Substitutions in an antibody Fv modelled against an NAD-binding protein from Rhodobacterales

The target was an NAD-binding protein from Rhodobacterales, of which the sequence used here may represent a single domain.

Target sequence: MTAKVLNNMLAASHTAMTRLVLDWGDTQGVDEDKLLALIASASGQNWLASGFDAIEFARDGFGDDNSIGILAKDVSAALYIAPDSNTALPEAVQTAIRQLKPRVKS

The binder was a 230-residue antibody Fv comprising the variable domains of a heavy chain (HC) and a light chain (LC). Residues are numbered sequentially along each chain, without an antibody numbering scheme; binder positions carry the prefix HC or LC, and unprefixed residues belong to the target.

Starting design: VH: EVQLVQSGAELKKPGESLKISCKASGYSFELHDVVWVRQMPGEGLEWMGSILPALDEIRYSLSFEGRVTFSVDKSTTTAYLQWSSLKVSDSAIYYCAREIYFFPPIDYFDPWGQGTLVTVSS VL: DIVMTQSPSSLSASVGDRVTITCRASQSIGFLLNWYQQKPGKAPKVLIYAASRLQSGIPSRFSGSGSGSHFTLTISSLQPEDFATYYCQEYYSYGPLTFGQGTKVEIK

In silico complex, binder last:
């Protein structure tokens, strides 16, 4: 349980950040496919970015019972079992996850 | 090629100890939970708990906590289920299984061992 | 604890029939449900995971549907080798992981 919850906190972080990076790329006219290909071969590599086209929920917005919403649930579980006063980063990740909107394929 | 092979059937008396085994092959044994499931005669499946070999993280169902012990030997890729004092009510088939866990949450048991029949009678 | 209730407890059907088994959860579990098949004298085997995803190597006559608290397993054309007991399992909990009580399918 603990190992799964901690791993999924990282998955939530990757999801929040990858989605933000793609959104910012859009505002700068960066092609999504090219940016993902660059990330896949660079230090920003992560499972969501590398699997973006294959992962069915990669473009989803937040829903209570969808994969995105379950990431928020996993961050809550991590916060519960880790009595650490340093909670600002996980809470920010959770907030970002809850604000995700569906991403339209360009 | 991924296999879990369990030790053979046991015929025991109440009060005896028992340790049954589950030998794993064909995968990274340390990185997947081994799950134990009980099936009493003519009944359904009961999750007993799990052990993650890499971290020795053990979880028992409340029904089994204090009644059984899980352990692993990483050098032989073998998981063990152990009783210190068997009861007639422990008569059942006991399965081990590999837990597959991956996000977007996928969590199921595959493969299963063939089962170990434990019969406890006076 | 989440209670998983299957219906029917048993059924008999003919080869070629469409068979539907239901599983109800005592609370919403999203899509976090598996289906297992257990043939007599054999270990269980996973058929469906994540409510509707077919495991590799499982015939396409098996399908799963549902979300929230109501789920179904469907066998579109029952075959003789489908004589078995079928179990649903929730994995919404971080533990225990609860199985349904089982549905026994007998071939006429």
């Amino acid at each position: 349980m603990t190992a799964k919850v901690l791993n999924n906190m990282l998955a939530a972080s990757h999801t929040a950040m990858t989605r933000l990076v793609l959104d910012w790329g859009d505002t700068q006219g960066v092609d999504e496919d090219k940016l993902l290909a660059l990330i896949a071969s660079a230090s920003g590599q992560n499972w969501l970015a590398s699997g973006f086209d294959a992962i069915e929920f990669a473009r989803d917005g937040f829903g209570d019972d969808n994969s995105i919403g379950i990431l928020a649930k996993d961050v809550s579980a991590a916060l519960y079992i880790a009595p650490d006063s340093n909670t600002a980063l996980p809470e920010a990740v959770q907030t970002a996850i809850r604000q995700l909107k569906p991403r339209v394929k360009s | 090629e991924v296999q879990l092979v369990q030790s053979g059937a046991e015929l025991k008396k109440p009060g005896e100890s028992l340790k049954i085994s589950c030998k794993a092959s064909g995968y990274s044994f340390e990185l997947h939970d081994v799950v134990w499931v009980r099936q009493m005669p003519g009944e359904g499946l009961e999750w007993m708990g799990s052990i993650l070999p890499a971290l020795d993280e053990i979880r028992y169902s409340l029904s089994f906590e204090g009644r059984v012990t899980f352990s692993v030997d990483k050098s032989t890729t073998t998981a063990y289920l152990q009783w210190s004092s068997l009861k007639v009510s422990d008569s059942a088939i006991y399965y081990c299984a590999r837990e597959i866990y991956f996000f977007p949450p996928i969590d199921y048991f595959d493969p299963w061992g063939q089962g170990t029949l434990v019969t406890v009678s006076s | 604890d989440i209670v998983m209730t299957q219906s029917p407890s048993s059924l008999s059907a003919s080869v070629g029939d469409r068979v539907t088994i239901t599983c109800r959860a005592s609370q919403s579990i999203g899509f976090l449900l598996n289906w297992y098949q257990q043939k007599p004298g054999k270990a269980p085997k996973v058929l469906i995971y994540a409510a509707s995803r077919l495991q590799s190597g499982i015939p396409s006559r098996f399908s799963g549907s549902g979300s929230g608290s109501h789920f179904t397993l469907t066998i579109s054309s029952l075959q003789p080798e489908d004589f078995a007991t079928y179990y649903c399992q929730e994995y919404y909990s971080y533990g225990p992981l609860t199985f349904g009580q089982g549905t026994k399918v007998e071939i006429k």

The site was largely helical. It took in the N-terminal stretch from Met1 to Asn8, helical residues between Ser67 and Ala77, Trp47, and the loop residues Glu56, Phe57, Asp65 and Asn66. Nothing was measured in the laboratory: all structures were predicted, and each effect was judged by computation from the modelled interface. Each trial was compared with the parent sequence, meaning the best design up to that point.

(1) HC Phe103His, in CDR-H3, was computed to be about neutral. The phenylalanine had packed against Trp47, Phe57 and Leu71, whereas the histidine lay against Asn8 and Asp74 and hydrogen-bonded to the latter. LC Tyr94 also gained packing on Lys4 and a hydrogen bond to Asn8. The new polar interactions may have roughly offset the lost hydrophobic ones, and the parent sequence was kept.

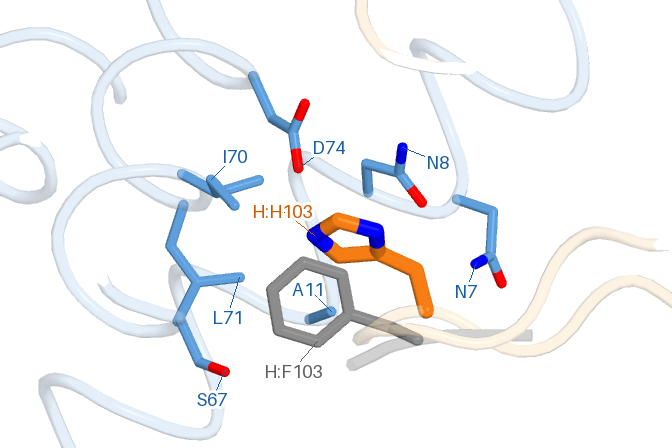
HC Phe103His, with the old side chain in gray, the new one in orange and target residues, including Asn8, Leu71 and Asp74, in blue. Dashes in these pictures mark polar contacts in a single prediction; the description keeps to bonds found in a majority of the models.

(2) For HC Arg59Gly, in CDR-H2, the computation showed essentially no change. The arginine had rested on Met1, but it also placed a positive charge near Lys4. Glycine made no consistent contact with the target, while LC Tyr94 gained packing on Lys4. Relief of charge repulsion could have balanced the lost packing. The substitution was not adopted.

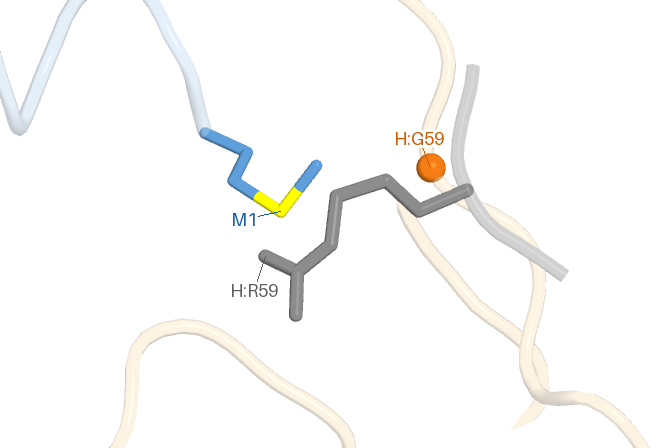
HC Arg59Gly, shown with target Met1.

(3) HC Asp107Arg, in CDR-H3, was computed to be strongly unfavorable. The aspartate had formed a salt bridge with Lys4, and with arginine in its place the complex could not be modelled reliably. No new contacts could therefore be read, but a bulkier, positively charged side chain facing the lysine would be expected to replace attraction with repulsion. The aspartate was retained.

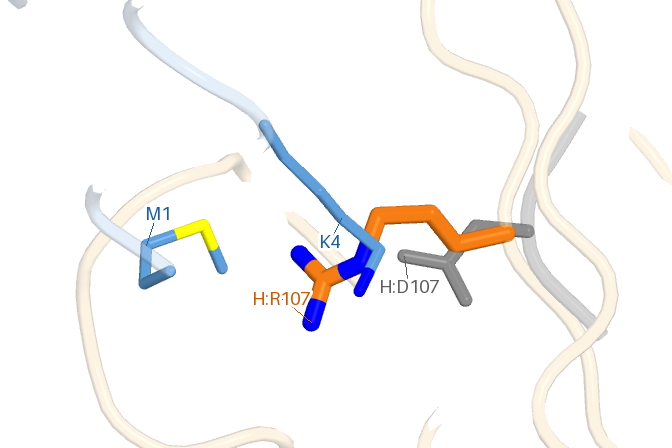
HC Asp107Arg, shown with target Met1 and Lys4.

(4) LC Gly30Ala in CDR-L1 and LC Arg53Lys in CDR-L2 were together computed to be favorable. The glycine had only grazed Asp65, whereas the alanine packed against it. At LC position 53, lysine preserved the salt bridge that arginine had made with Glu56. The added methyl group may have improved the fit against the target loop, although the gain could not be assigned to either substitution alone. Both entered the parent sequence.

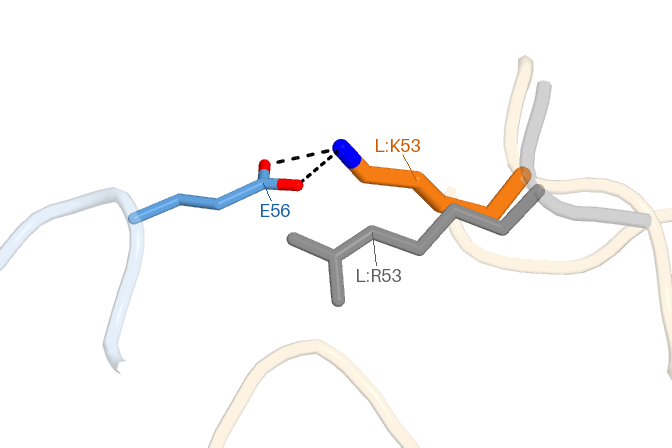
LC Arg53Lys, shown with target Glu56.

(5) The computed effect of HC Tyr101Ile, in CDR-H3, was favorable. Tyrosine had packed on Lys4 and hydrogen-bonded to Asn8; isoleucine kept only the packing. Elsewhere, LC Tyr94 gained packing and a hydrogen bond with Lys73, while HC Glu99 lost its salt bridge to Lys4 and HC Phe103 lost contact with Ile70. A compact aliphatic side chain suits the hydrocarbon stem of a lysine and may have let the interface settle differently, but this mixture of gains and losses did not clearly explain the result. The isoleucine was carried forward.

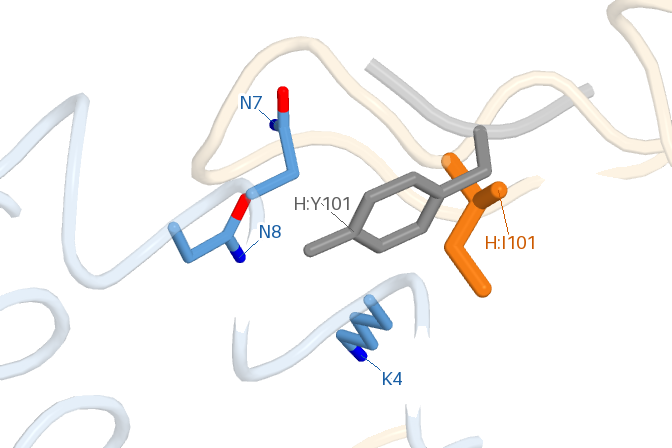
HC Tyr101Ile, shown with target Lys4, Asn7 and Asn8.

(6) Combining HC Glu57Tyr in CDR-H2 with LC Tyr92His in CDR-L3 was computed to be highly unfavorable. The glutamate had hydrogen-bonded to the backbone of Met1, Thr2 and Ala3 and to the Thr2 side chain, besides packing on Thr2. LC Tyr92 had packed on Lys73 and bonded to it through a backbone hydrogen bond. The variant gave no dependable binding geometry. A carboxylate is well suited to the exposed amide groups at the start of a helix, a role that tyrosine would fill poorly, but the histidine may also have contributed. Neither substitution was kept.

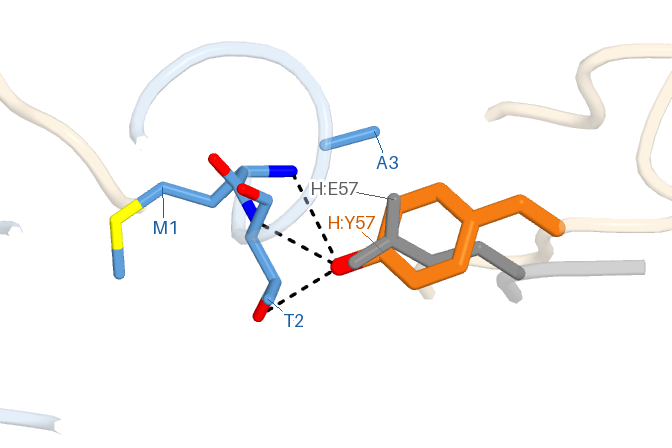
HC Glu57Tyr, shown with target Met1, Thr2 and Ala3.

(7) HC Asp107Asn, in CDR-H3, had a large unfavorable effect in the computation. The salt bridge to Lys4 gave way to a marginal contact. Because asparagine is nearly the same size as aspartate but uncharged, this result and the arginine variant together suggested that the negative charge itself was needed. The parent sequence was unchanged.

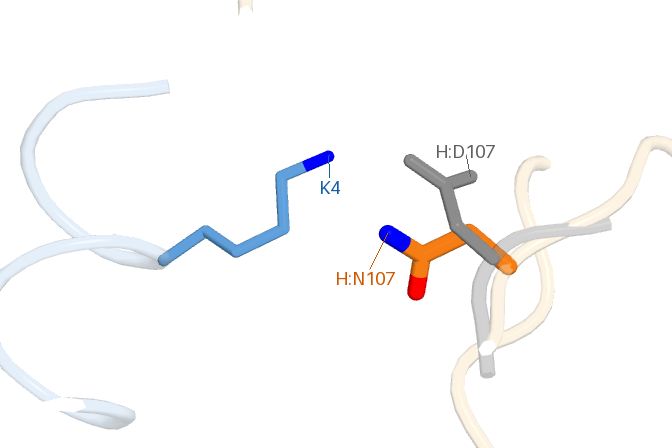
HC Asp107Asn, shown with target Lys4.

(8) Removing the hydroxyl group in LC Tyr92Phe, in CDR-L3, was computed to be unfavorable. Phenylalanine preserved both the packing on Lys73 and the backbone hydrogen bond, so the local contacts did not account for the decline. On the other chain, HC Glu57 lost its hydrogen bond to the Met1 backbone, which might reflect a small shift of the whole Fv. Tyrosine stayed at this position.

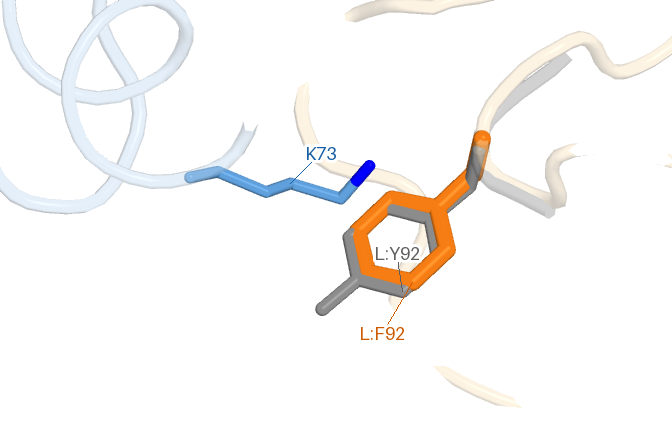
LC Tyr92Phe, shown with target Lys73.

(9) LC Leu32Asp, in CDR-L1, was computed to be markedly unfavorable. Leucine had packed against Ile70. The aspartate gave up that contact and formed a salt bridge with Lys73, while LC Tyr94 lost its hydrogen bond to the same lysine. The new ion pair apparently did not repay the loss of hydrophobic packing and the cost of placing a charge beside Ile70. The leucine was retained.

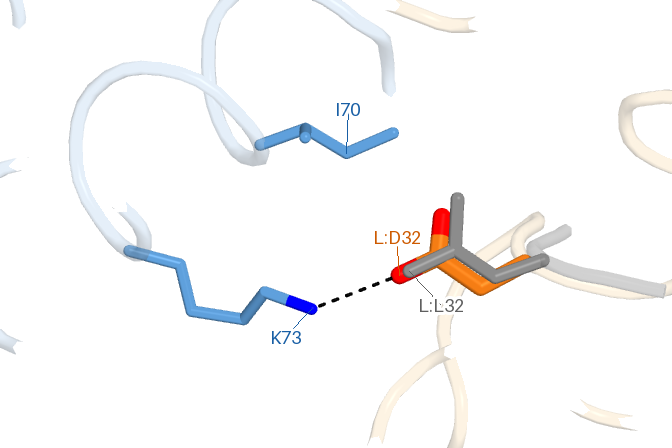
LC Leu32Asp, shown with target Ile70 and Lys73.

(10) The computation found LC Tyr94Phe, in CDR-L3, unfavorable. Both rings packed against Met1, Lys4, Val5 and Ala77, but only tyrosine hydrogen-bonded to Lys73 and Asp74 and packed on Lys73. Nearby, LC Ser28 gained a hydrogen bond to Asp65 as LC Phe31 lost its packing on that residue. The hydroxyl group probably mattered because it supplied a partner for the charged side chains bordering this pocket. The substitution was discarded.

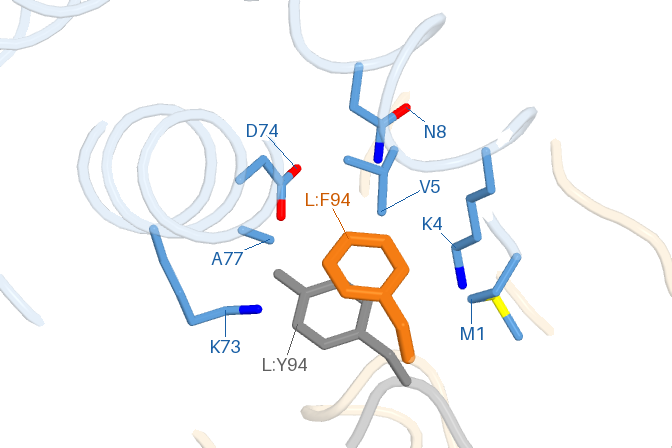
LC Tyr94Phe, shown with target residues including Met1, Val5, Lys73, Asp74 and Ala77.

(11) HC Leu55Ser, in CDR-H2, was computed to be very unfavorable. Leucine had only brushed Ala3, serine made no lasting contact, and LC Tyr94 lost its packing on Met1. These modest changes did not explain so large an effect. One possibility was that the leucine helped to shape the loop bearing HC Glu57. It remained in the parent sequence.

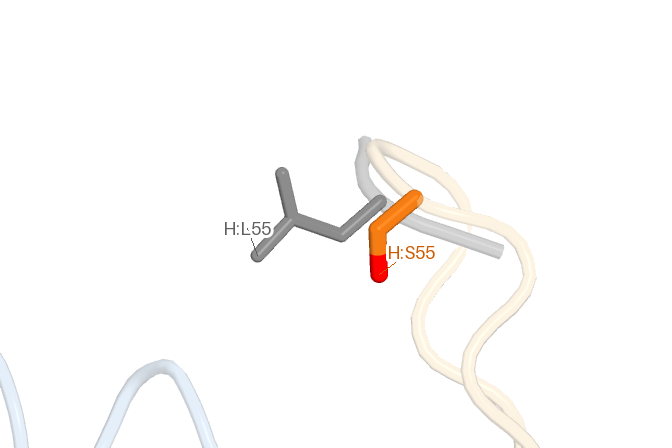
HC Leu55Ser, with the old binder superimposed on the new pose and no target residue near enough to be drawn.

(12) A favorable effect was computed for HC Pro104Phe, in CDR-H3. In the parent sequence, the proline packed against Asn8, Trp47 and Leu71. Phenylalanine kept these contacts and also reached Phe57, Ser67 and Ile70, although the neighboring HC Phe103 lost contact with Trp47. The larger aromatic ring appeared to fill this mostly hydrophobic hollow more completely, and the variant became the parent sequence.

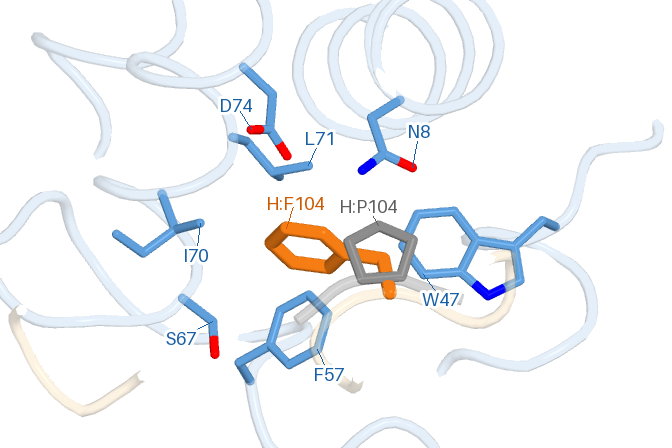
HC Pro104Phe, shown with target residues including Trp47, Phe57, Ile70 and Leu71.

(13) LC Ala30Leu in CDR-L1, paired with the reversion LC Lys53Arg in CDR-L2, was computed to be unfavorable. Leucine retained the alanine's contact with Asp65 and extended to Ile70, and arginine maintained the salt bridge with Glu56. HC Glu57, however, no longer packed on Met1. The leucine may have been too bulky, or lysine may have suited Glu56 better; since both positions again changed together, these explanations could not be separated. Alanine and lysine were kept.

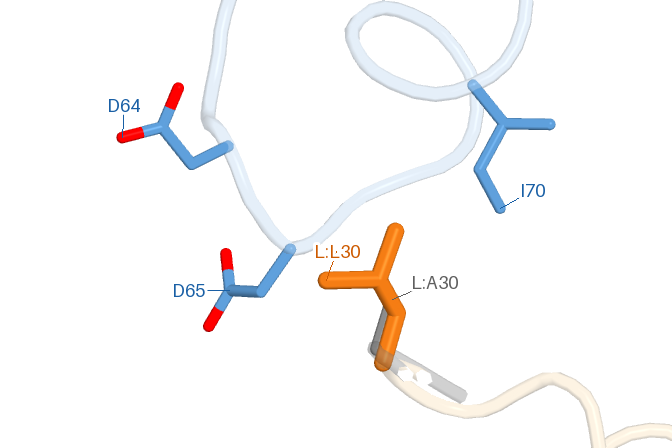
LC Ala30Leu, shown with target Asp64, Asp65 and Ile70.

(14) HC Leu52Tyr and HC Arg59Val, both in CDR-H2, were jointly computed to be unfavorable. Tyrosine packed on Ala3, which the leucine had scarcely reached, while valine lost the arginine's contact with Met1. Between them, HC Glu57 lost its packing on Met1 and its hydrogen bonds to the backbone of Met1 and Ala3. The earlier tolerance of glycine at HC position 59 hinted that the bulky tyrosine was responsible, but that trial used a different parent sequence and did not test valine. The pair was not adopted.

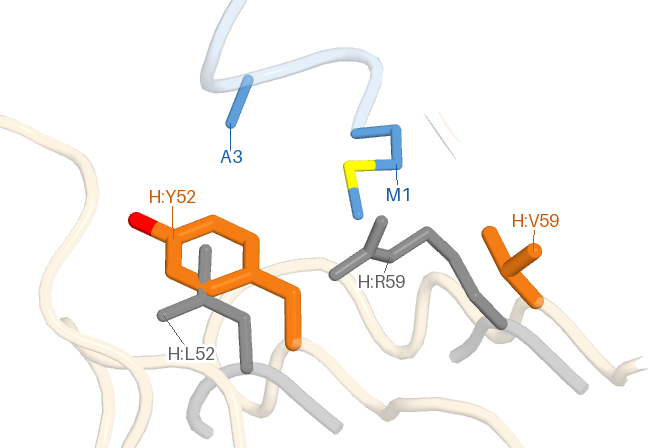
HC Leu52Tyr and HC Arg59Val, shown with target Met1 and Ala3.

(15) HC Leu55His, in CDR-H2, was unfavorable by computation. Histidine lost the leucine's faint contact with Ala3 and formed no stable replacement. As with serine, the contacts offered little explanation, although both results were consistent with a preference for a nonpolar side chain here. The leucine was retained.

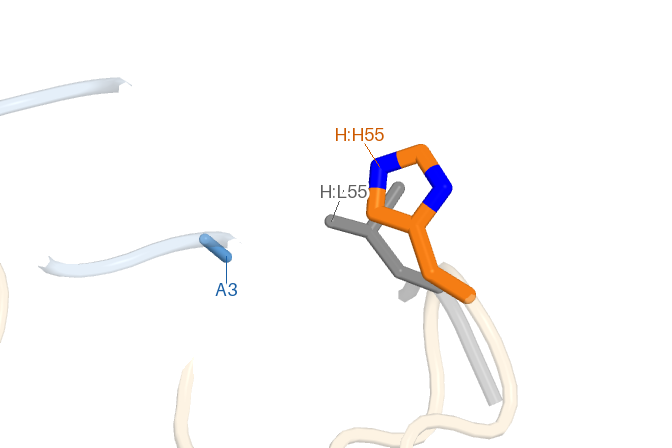
HC Leu55His, shown with target Ala3.

The best design overall was that of trial 12, which carried HC Tyr101Ile, HC Pro104Phe, LC Gly30Ala and LC Arg53Lys. It was computed to be far more favorable than the starting design, and its interface was predicted with confidence.

Final design: VH: EVQLVQSGAELKKPGESLKISCKASGYSFELHDVVWVRQMPGEGLEWMGSILPALDEIRYSLSFEGRVTFSVDKSTTTAYLQWSSLKVSDSAIYYCAREIIFFFPIDYFDPWGQGTLVTVSS VL: DIVMTQSPSSLSASVGDRVTITCRASQSIAFLLNWYQQKPGKAPKVLIYAASKLQSGIPSRFSGSGSGSHFTLTISSLQPEDFATYYCQEYYSYGPLTFGQGTKVEIK

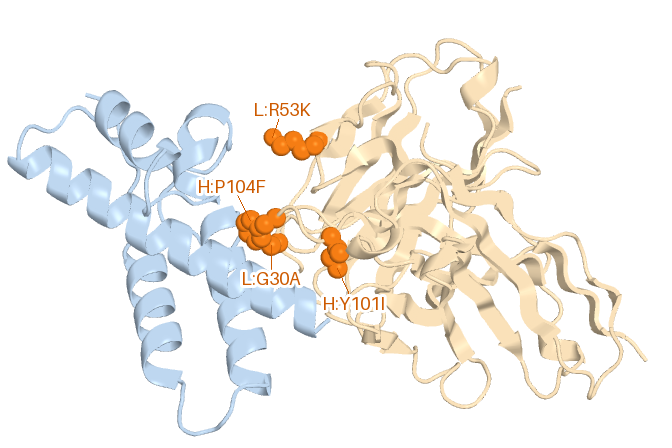
The final complex, with the target in pale blue, the binder in pale orange and the side chains that differ from the starting design as orange spheres.

Taken together, the predictions favored a binder with polar anchors around a hydrophobic center. At the target's N-terminus, they favored a negative charge at HC Asp107 opposite Lys4, with the aliphatic HC Ile101 packed on the same lysine. HC Glu57 bonded to the backbone of Met1 to Ala3, although it was never substituted alone. In the center, the preference was for an aromatic ring at HC Phe104 against Trp47, Phe57, Ile70 and Leu71, and for the nonpolar LC Leu32 on Ile70, where LC Phe31 also packed. Tyrosine was preferred to phenylalanine at LC positions 92 and 94, the latter hydrogen-bonding to Lys73 and Asp74. At the edge, the small LC Ala30 against Asp65 and the positive LC Lys53 against Glu56 were favored as a pair.

The predictions argued against neutralizing or reversing the charge of HC Asp107, trading the packing on Ile70 for a salt bridge, or placing a polar residue at HC position 55. They also counselled caution over CDR-H2 substitutions that disturbed HC Glu57, even where these added a contact of their own.